The surface this binder covers is a patchwork of helix, strand and loop, with hydrophobic side chains lying among charged ones. It belongs to PurS, a subunit of phosphoribosylformylglycinamidine synthase from Candidatus Bathyarchaeota archaeon.

The target's sequence: MIYIVRVGYKNENFDPLGRILKSDILDLGFSNLENIRSMPTYWIESETLNIDIEKICKELLIDEIIQDYWINEEKNEWCKGFNWIVEVNFKPGVTDPVADSVKKGIETIGVFNVKNVKTGMTYLLKGNLSEDDVKIICNKCLANPIIHNYKIIKIMKY

The starting design, a 66-residue minibinder: DLYREVYEELSPELRAALDRIVSKPGFFRNPSEVLLEVLAIRLEVGDEKAFEEFKRATERVRRRRQ

Predicted starting complex, target first:
């Protein structure tokens, strides 16, 4: 079983990495970008169905004072109000040093039966952006195309 | 490294507190400027006295670099 954990700041107006990325993207000429949020993302593969994923999140992955987390949540909860989801991860064969640290940390807190860990980032974009705009933003600001893959998902509303 | 310079200005108590916070994997992937901003907000919410010490240390280090 794979758990997808996304981490975000409790205060929706606070995201220092998002703020810096917004400035960079506006400087490229995408003046219709209204907001960007950054979410550290963890893919945790379990050997069993009932690992203590809540303990991993609370004791290892987040600072409970300033951050929240979502485990395999439906898109309308953690991405509400945004137009685009960008998921960035490492290409096959590229070392993920944060993943190694997370896997060691999981064992240290007494959780076993984790088969594999991968890490990356989820970015949320708000604004009247085309898919081509988002691709340029990914290649120049959100990912390094040499070492990363990314996936672009449009958020559709009824 | 700007974070290391600030860290060296801090009391042992604040260094220990920061070490616990920074051990979270999401904090390490940030550049030093972003990390300092995140830590400032984290301390401001959680410990006003620590926030003031951290803020002063950050200001001292930044003045030296000018």
């Amino acid at each position: 079983m794979i758990y997808i954990v996304r981490v975000g700041y409790k205060n929706e107006n606070f995201d220092p990495l998002g703020r810096i990325l917004k400035s960079d993207i506006l400087d490229l000429g995408f003046s219709n970008l209204e907001n960007i949020r950054s979410m550290p993302t963890y893919w945790i593969e379990s050997e069993t169905l009932n690992i203590d994923i809540e303990k991993i999140c609370k004791e290892l992955l987040i600072d409970e004072i300033i951050q929240d987390y979502w485990i395999n949540e439906e898109k309308n909860e953690w991405c509400k109000g945004f137009n685009w989801i960008v998921e960035v991860n490492f290409k096959p064969g590229v070392t993920d040093p944060v993943a190694d640290s997370v896997k060691k940390g999981i064992e240290t807190i007494g959780v076993f039966n984790v088969k594999n860990v991968k890490t990356g980032m989820t970015y949320l974009l708000k604004g009247n952006l085309s898919e081509d705009d988002v691709k340029i933003i990914c290649n120049k600001c959100l990912a390094n195309p040499i070492i990363h893959n990314y996936k672009i998902i449009k958020i559709m509303k009824y | 490294d700007l974070y290391r310079e600030v860290y060296e200005e801090l009391s042992p108590e604040l260094r220990a507190a920061l070490d616990r916070i920074v051990s979270k994997p999401g904090f390490f992937r940030n550049p030093s400027e972003v990390l300092l901003e995140v830590l400032a907000i984290r301390l401001e919410v959680g410990d006003e006295k620590a926030f003031e010490e951290f803020k002063r240390a950050t200001e001292r280090v930044r003045r030296r670099r000018q």

The binder meets the target with its third helix and the preceding loop. Each variant mutates the baseline, the best binder so far, and replaces it only by improving on it. All structures, and all verdicts on binding, come from computation rather than measurement.

Which way does binding move with leucine in place of Arg29 and tryptophan in place of Val38? Downward, by prediction. Arg29 starts out hydrogen-bonded to the target's Thr119, and Val38 rests against its Tyr9 and Pro16. The variant has no reliable bound arrangement; tryptophan may be too bulky, but either mutation could be responsible.

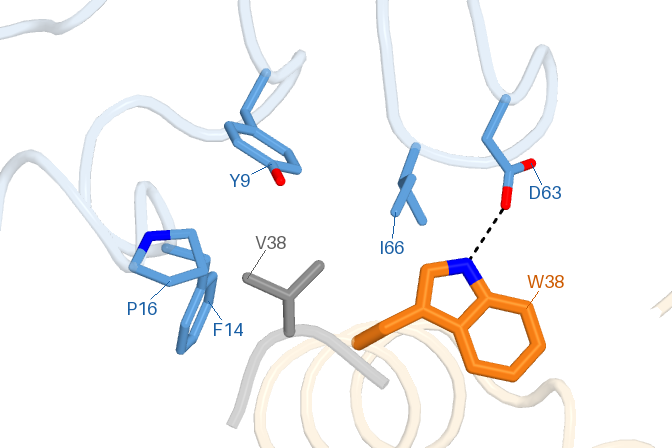
Tryptophan (orange) in place of Val38 (gray), with the target's Tyr9, Phe14 and Pro16 among the blue residues. Throughout, dashed lines are the polar contacts of just the one model drawn; some don't hold up in repeat predictions, and the text doesn't count them.

Is serine in place of Asn30 a gain, a loss or neutral? A predicted loss. This loop asparagine only grazes the target's Leu17, which hardly explains why the serine variant cannot be placed with confidence.

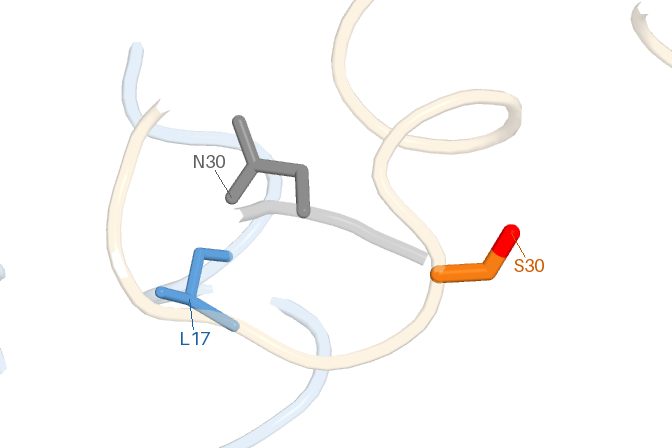
Serine in place of Asn30, overlaid on the earlier pose near the target's Leu17.

Is valine in place of Arg42 likely to hurt? Yes, binding is expected to suffer. From the third helix, Arg42 lies against the target's Ile65 and Ile66 and forms a salt bridge with its Asp63. Valine has neither that reach nor that charge, probably why the docking becomes uncertain.

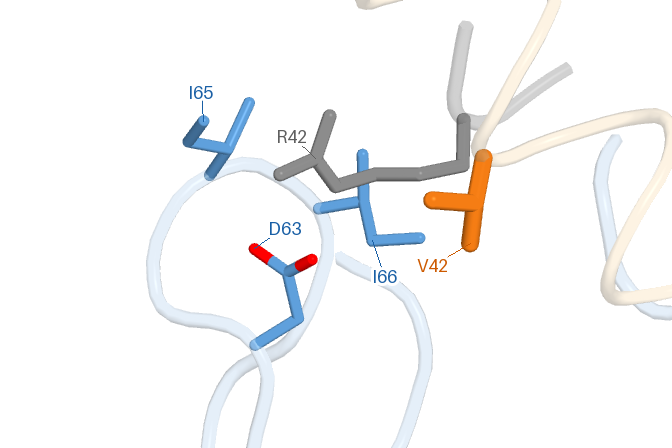
Valine in place of Arg42, by the target's Asp63, Ile65 and Ile66.

Consider isoleucine in place of Pro25: does it raise, lower or preserve binding? It lowers predicted binding. Proline nestles against the target's Tyr42, Leu61 and Val102, and its ring may also brace the binder's loop. With isoleucine, no dependable complex emerges.

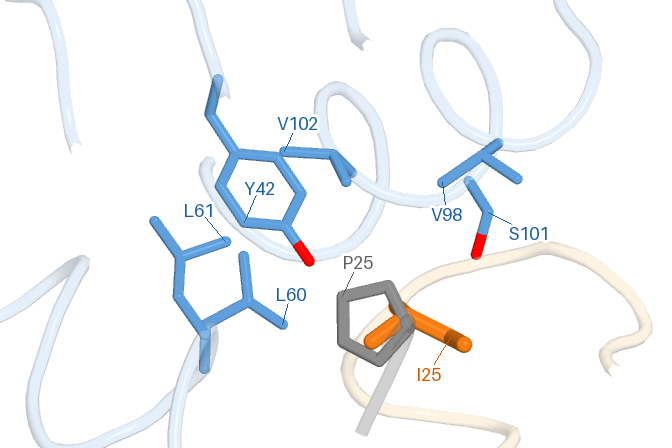
Isoleucine in place of Pro25, overlaid on the earlier pose near the target's Tyr42, Leu61 and Val102.

Should we prioritize histidine in place of both Phe27 and Arg42? No, computed binding falls. Both original residues touch the target's Asp63, and the variant's placement is doubtful. Short and mostly uncharged, histidine is probably a poor substitute in the salt bridge, though the loop mutation may contribute.

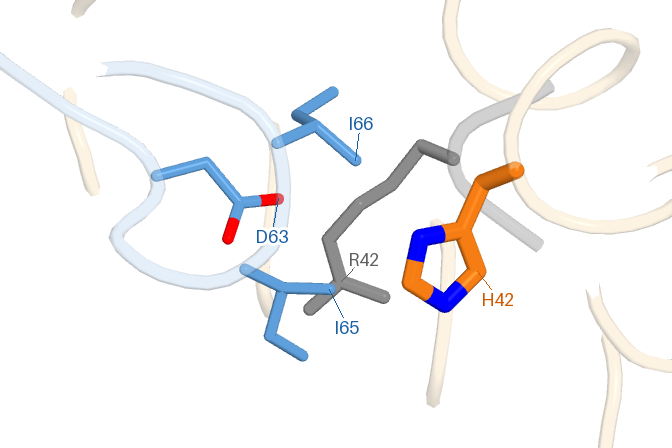
Histidine in place of Arg42, by the target's Asp63, Ile65 and Ile66.

Is binding tighter, looser or the same with arginine in place of Lys24 and leucine in place of Ile41? Tighter, as modelled, and both enter the baseline. Leucine keeps the helix's contact with the target's Phe14 and adds Ile66. In the loop, arginine hydrogen-bonds to the target's backbone at Ile62 but not Glu59, while Pro25 trades the target's Tyr42 and Leu61 for Leu60. Leucine's extra hydrophobic contact may help, but neither mutation is tested alone.

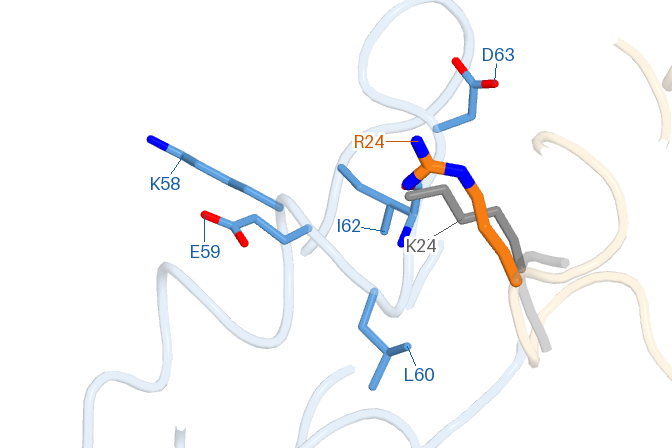
Arginine in place of Lys24, by the target's Glu59 and Ile62.

Where does binding go with valine in place of Phe27 and isoleucine in place of Val34? Sharply downward in the prediction. Phe27 has no consistent partner in this baseline, while the helix's Val34 sits on the target's Pro16 and Leu17. The variant finds no convincing fit, perhaps through crowding there or a reshaped loop.

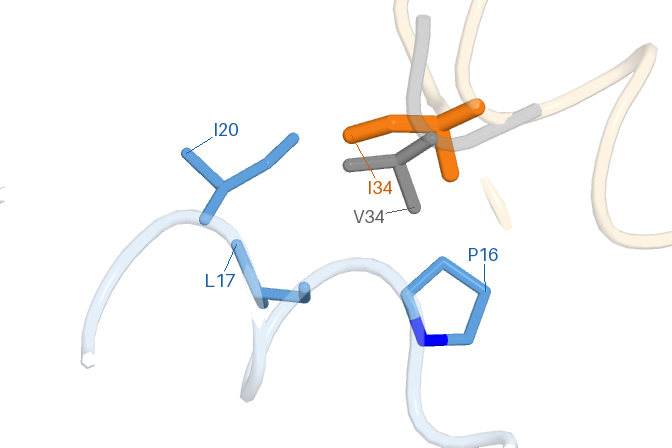
Isoleucine in place of Val34, by the target's Pro16, Leu17 and Ile20.

Would you call leucine in place of Asn30 a gain, a loss or neutral? A computed gain, and it is carried forward. Neither side chain holds a lasting target contact, and the binder's Arg29 loses one with the target's Val98, so contacts do not explain it. Leucine may support the binder's own shape better than asparagine or serine.

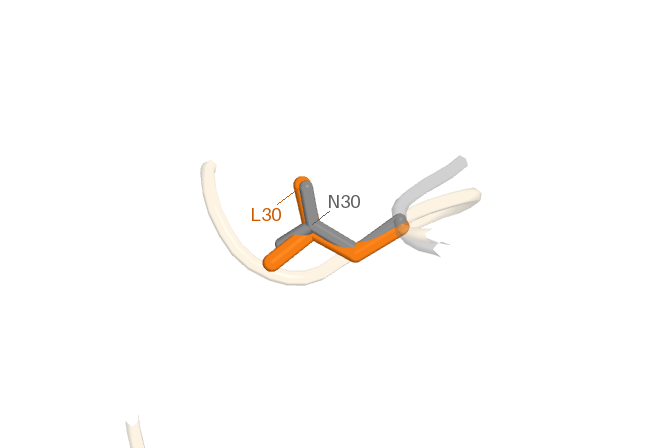
Leucine in place of Asn30, with no target residue near enough to draw.

Would isoleucine in place of Leu41 and lysine in place of Arg42 hurt the interaction? Yes, the predicted damage is severe. The original pair covers the target's Phe14, Asp63, Ile65 and Ile66, while the variant cannot be reliably positioned. Lysine retains the charge, so side-chain shape probably matters at one or both sites.

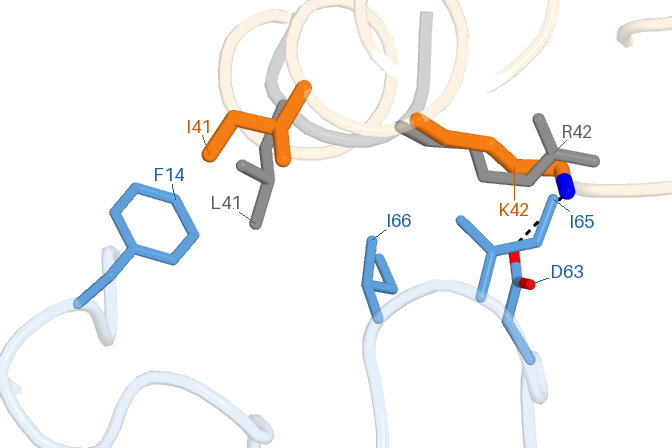
Isoleucine in place of Leu41 and lysine in place of Arg42, by the target's Phe14, Asp63 and Ile66.

Take proline in place of Phe27 and isoleucine in place of Arg42: is binding raised, lowered or preserved? Greatly lowered, by computation. Phe27 merely brushes the target's Asp63, whereas Arg42 pairs with its charge. No trustworthy complex remains, as with every other replacement of Arg42, though proline could also distort the loop.

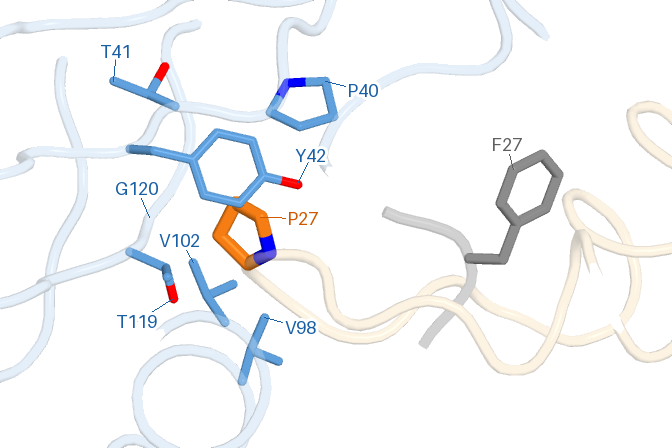
Proline in place of Phe27, overlaid on the earlier pose near the target's Pro40, Tyr42 and Val98.

Does a variant with serine in place of Leu10 and lysine in place of Arg24 deserve priority? Yes, predicted binding rises, and both mutations stay. Position 10, in a loop, has no regular target partner either way. The restored lysine keeps the target's Ile62 but drops Glu59 and Asp63, which arginine reaches in this baseline, and the binder's Phe28 picks up the target's Pro97. The credit cannot be divided.

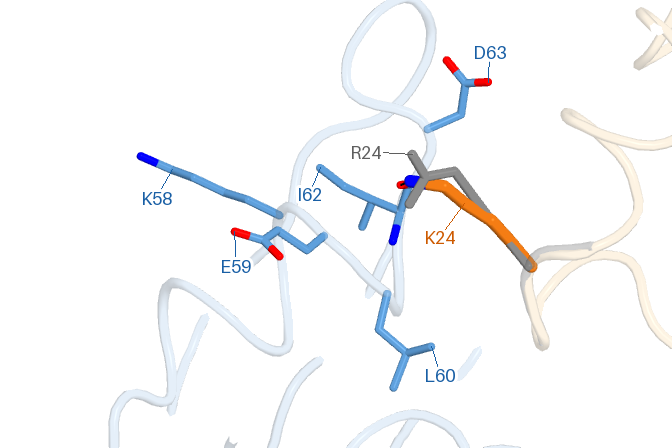
Lysine in place of Arg24, by the target's Glu59, Ile62 and Asp63.

What is your verdict on phenylalanine in place of Val34: tighter, looser or the same? Much looser, as computed. The ring keeps the target's Pro16 and Leu17 and adds Ile20, but the binder's Phe28 and Arg29 both leave the target's Pro97. Bulk on the helix may be prying the loop away.

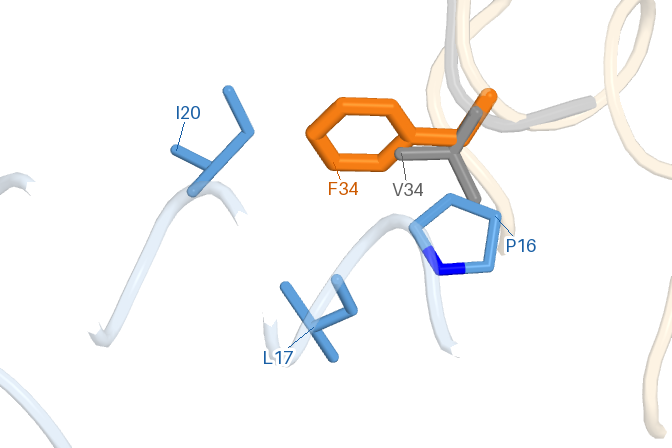
Phenylalanine in place of Val34, by the target's Pro16, Leu17 and Ile20.

Which direction does binding take with glycine in place of Arg29? Upward in the model, making a new baseline. Arginine's contact with the target's Pro97 disappears, as do a few neighbouring loop contacts. In exchange, Pro25 returns to the target's Tyr42 and Leu61, and the binder's Gly26 backbone hydrogen-bonds to that tyrosine. Glycine's flexibility plausibly lets the loop settle better.

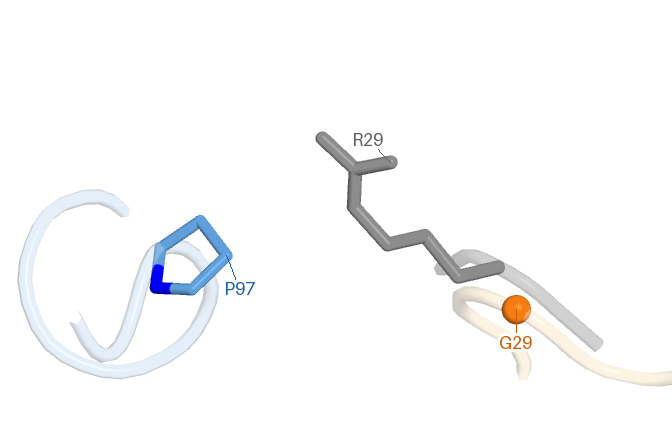
Glycine in place of Arg29, by the target's Pro97.

Gain, loss or neutral for tyrosine in place of Phe27? A modelled loss. Phenylalanine now leans on the target's Gln67; tyrosine instead hydrogen-bonds to its Asp63. That bond may not repay the cost of stripping water from the hydroxyl, or may disturb the salt bridge from the binder's Arg42.

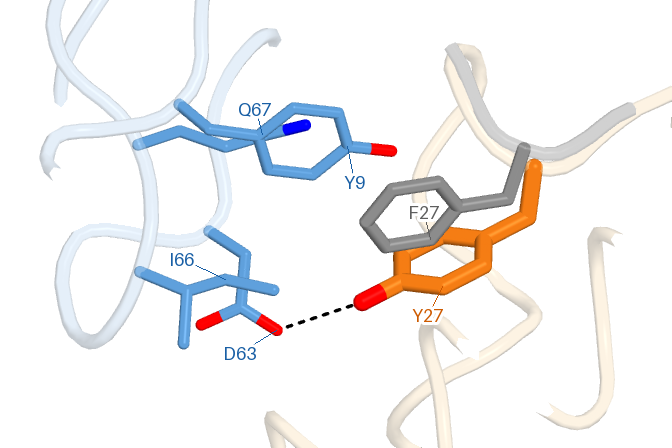
Tyrosine in place of Phe27, by the target's Asp63 and Gln67.

Do you expect phenylalanine in place of Val38 to hurt? It does, with a large drop in predicted binding. Valine fits against the target's Tyr9 and Phe14. The ring keeps Tyr9 and swaps Phe14 for Pro16 and Ile66, while the binder's Leu41 loses Ile66 and its Phe27 loses the target's Gln67. The larger residue seems to displace its neighbours.

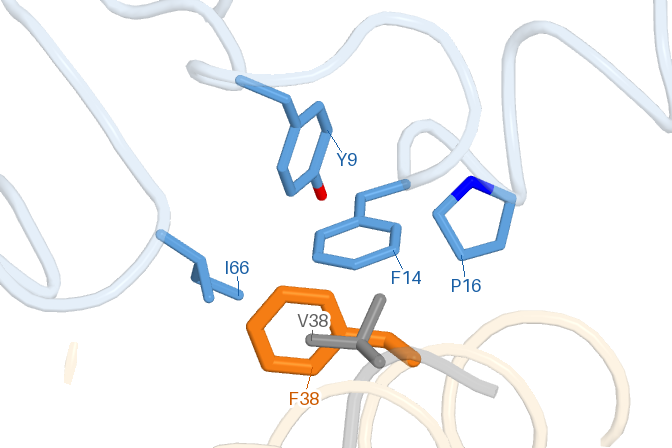
Phenylalanine in place of Val38, by the target's Tyr9, Phe14, Pro16 and Ile66.

Consider tyrosine in place of both Glu37 and Val45: does binding rise, fall or hold? It is predicted to fall steeply. On the helix, Glu37 forms a salt bridge with the target's Arg19, and Val45 touches its Ile65. The variant has no well-defined placement, which could reflect lost charge, added bulk or both.

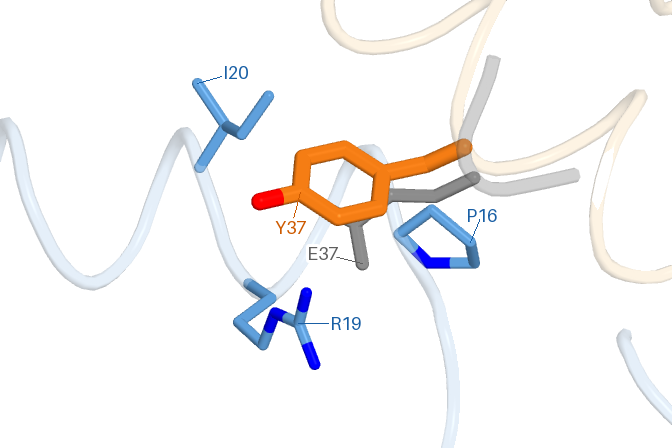
Tyrosine in place of Glu37, by the target's Pro16, Arg19 and Ile20.

Should we favor valine in place of Phe28 with phenylalanine in place of Val34? No, expected binding is far weaker. Position 34 keeps the same partners, but Val28 only skims the target's Val98, where Phe28 rested, and Pro25 slips off the target's Tyr42 and Leu61. Phenylalanine at 34 already does harm alone, so valine's share is unclear.

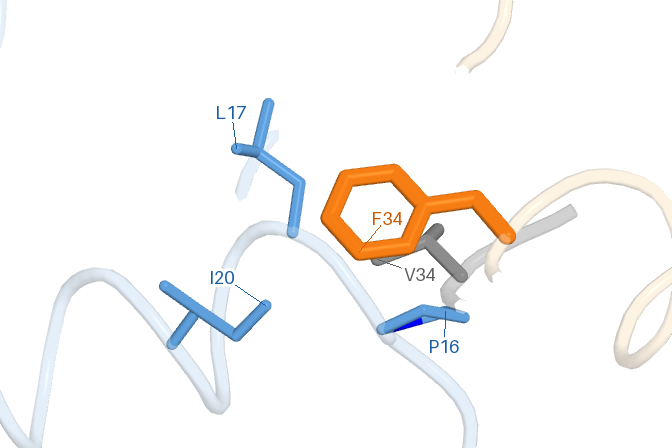
Phenylalanine in place of Val34, beside the target's Pro16, Leu17 and Ile20.

Tighter, looser or the same with valine in place of Lys24 and methionine in place of Leu30? About the same by prediction, so the baseline stands. Valine gives up lysine's hydrogen bonds to the target's backbone but lies against its Ile62 and Asp63, suggesting those bonds are dispensable. Methionine, like leucine, scarcely reaches the target.

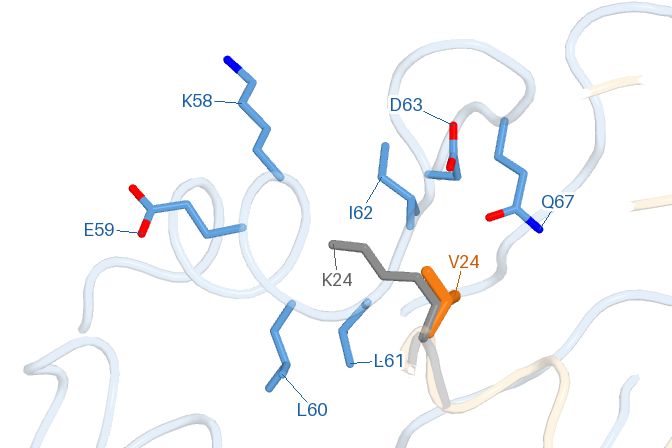
Valine in place of Lys24, by the target's Glu59, Ile62 and Asp63.

Which way does binding move with just isoleucine in place of Val34? Downward, the model says. Both residues meet the target's Pro16, Leu17 and Ile20, yet Pro25 again leaves the target's Tyr42 and Leu61, and Lys24 loses its bond to the target's Glu59. Even one extra carbon appears to shift the loop.

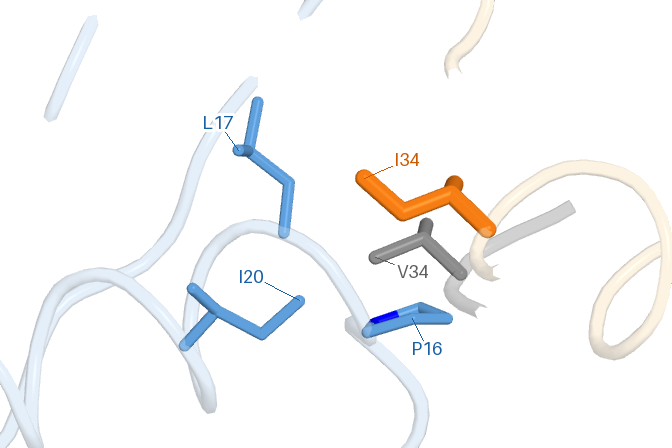
Isoleucine in place of Val34, beside the target's Pro16, Leu17 and Ile20.

The best design overall carries serine in place of Leu10, glycine in place of Arg29, leucine in place of Asn30 and leucine in place of Ile41. It is predicted to bind far better than the start, with a confidently modelled interface.

Its sequence: DLYREVYEESSPELRAALDRIVSKPGFFGLPSEVLLEVLALRLEVGDEKAFEEFKRATERVRRRRQ

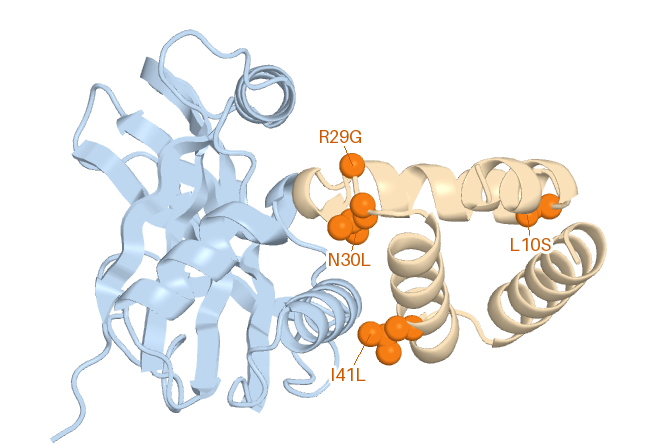
The final complex, with the target pale blue, the binder pale orange and side chains that differ from the start as orange spheres.

What, then, does this target want? Along the binder's third helix, the predictions favor Arg42 paired with the target's Asp63, small valines at 34 and 38 against the hydrophobic patch around the target's Pro16, and leucine at 41 spanning its Phe14 and Ile66. Glu37, facing the target's Arg19, and Val45 also look worth keeping, though they, like Leu41, are tested only in double mutations.

In the binder's loop, they favor Pro25 seated on the target's Tyr42 and Leu61, phenylalanine at 27 and probably 28, glycine at 29 and a hydrophobic residue such as leucine at 30; position 24 appears more tolerant. They disfavor replacing Arg42 or Pro25, adding a hydroxyl at 27, and enlarging 34 or 38, where extra bulk seems to cost contacts elsewhere.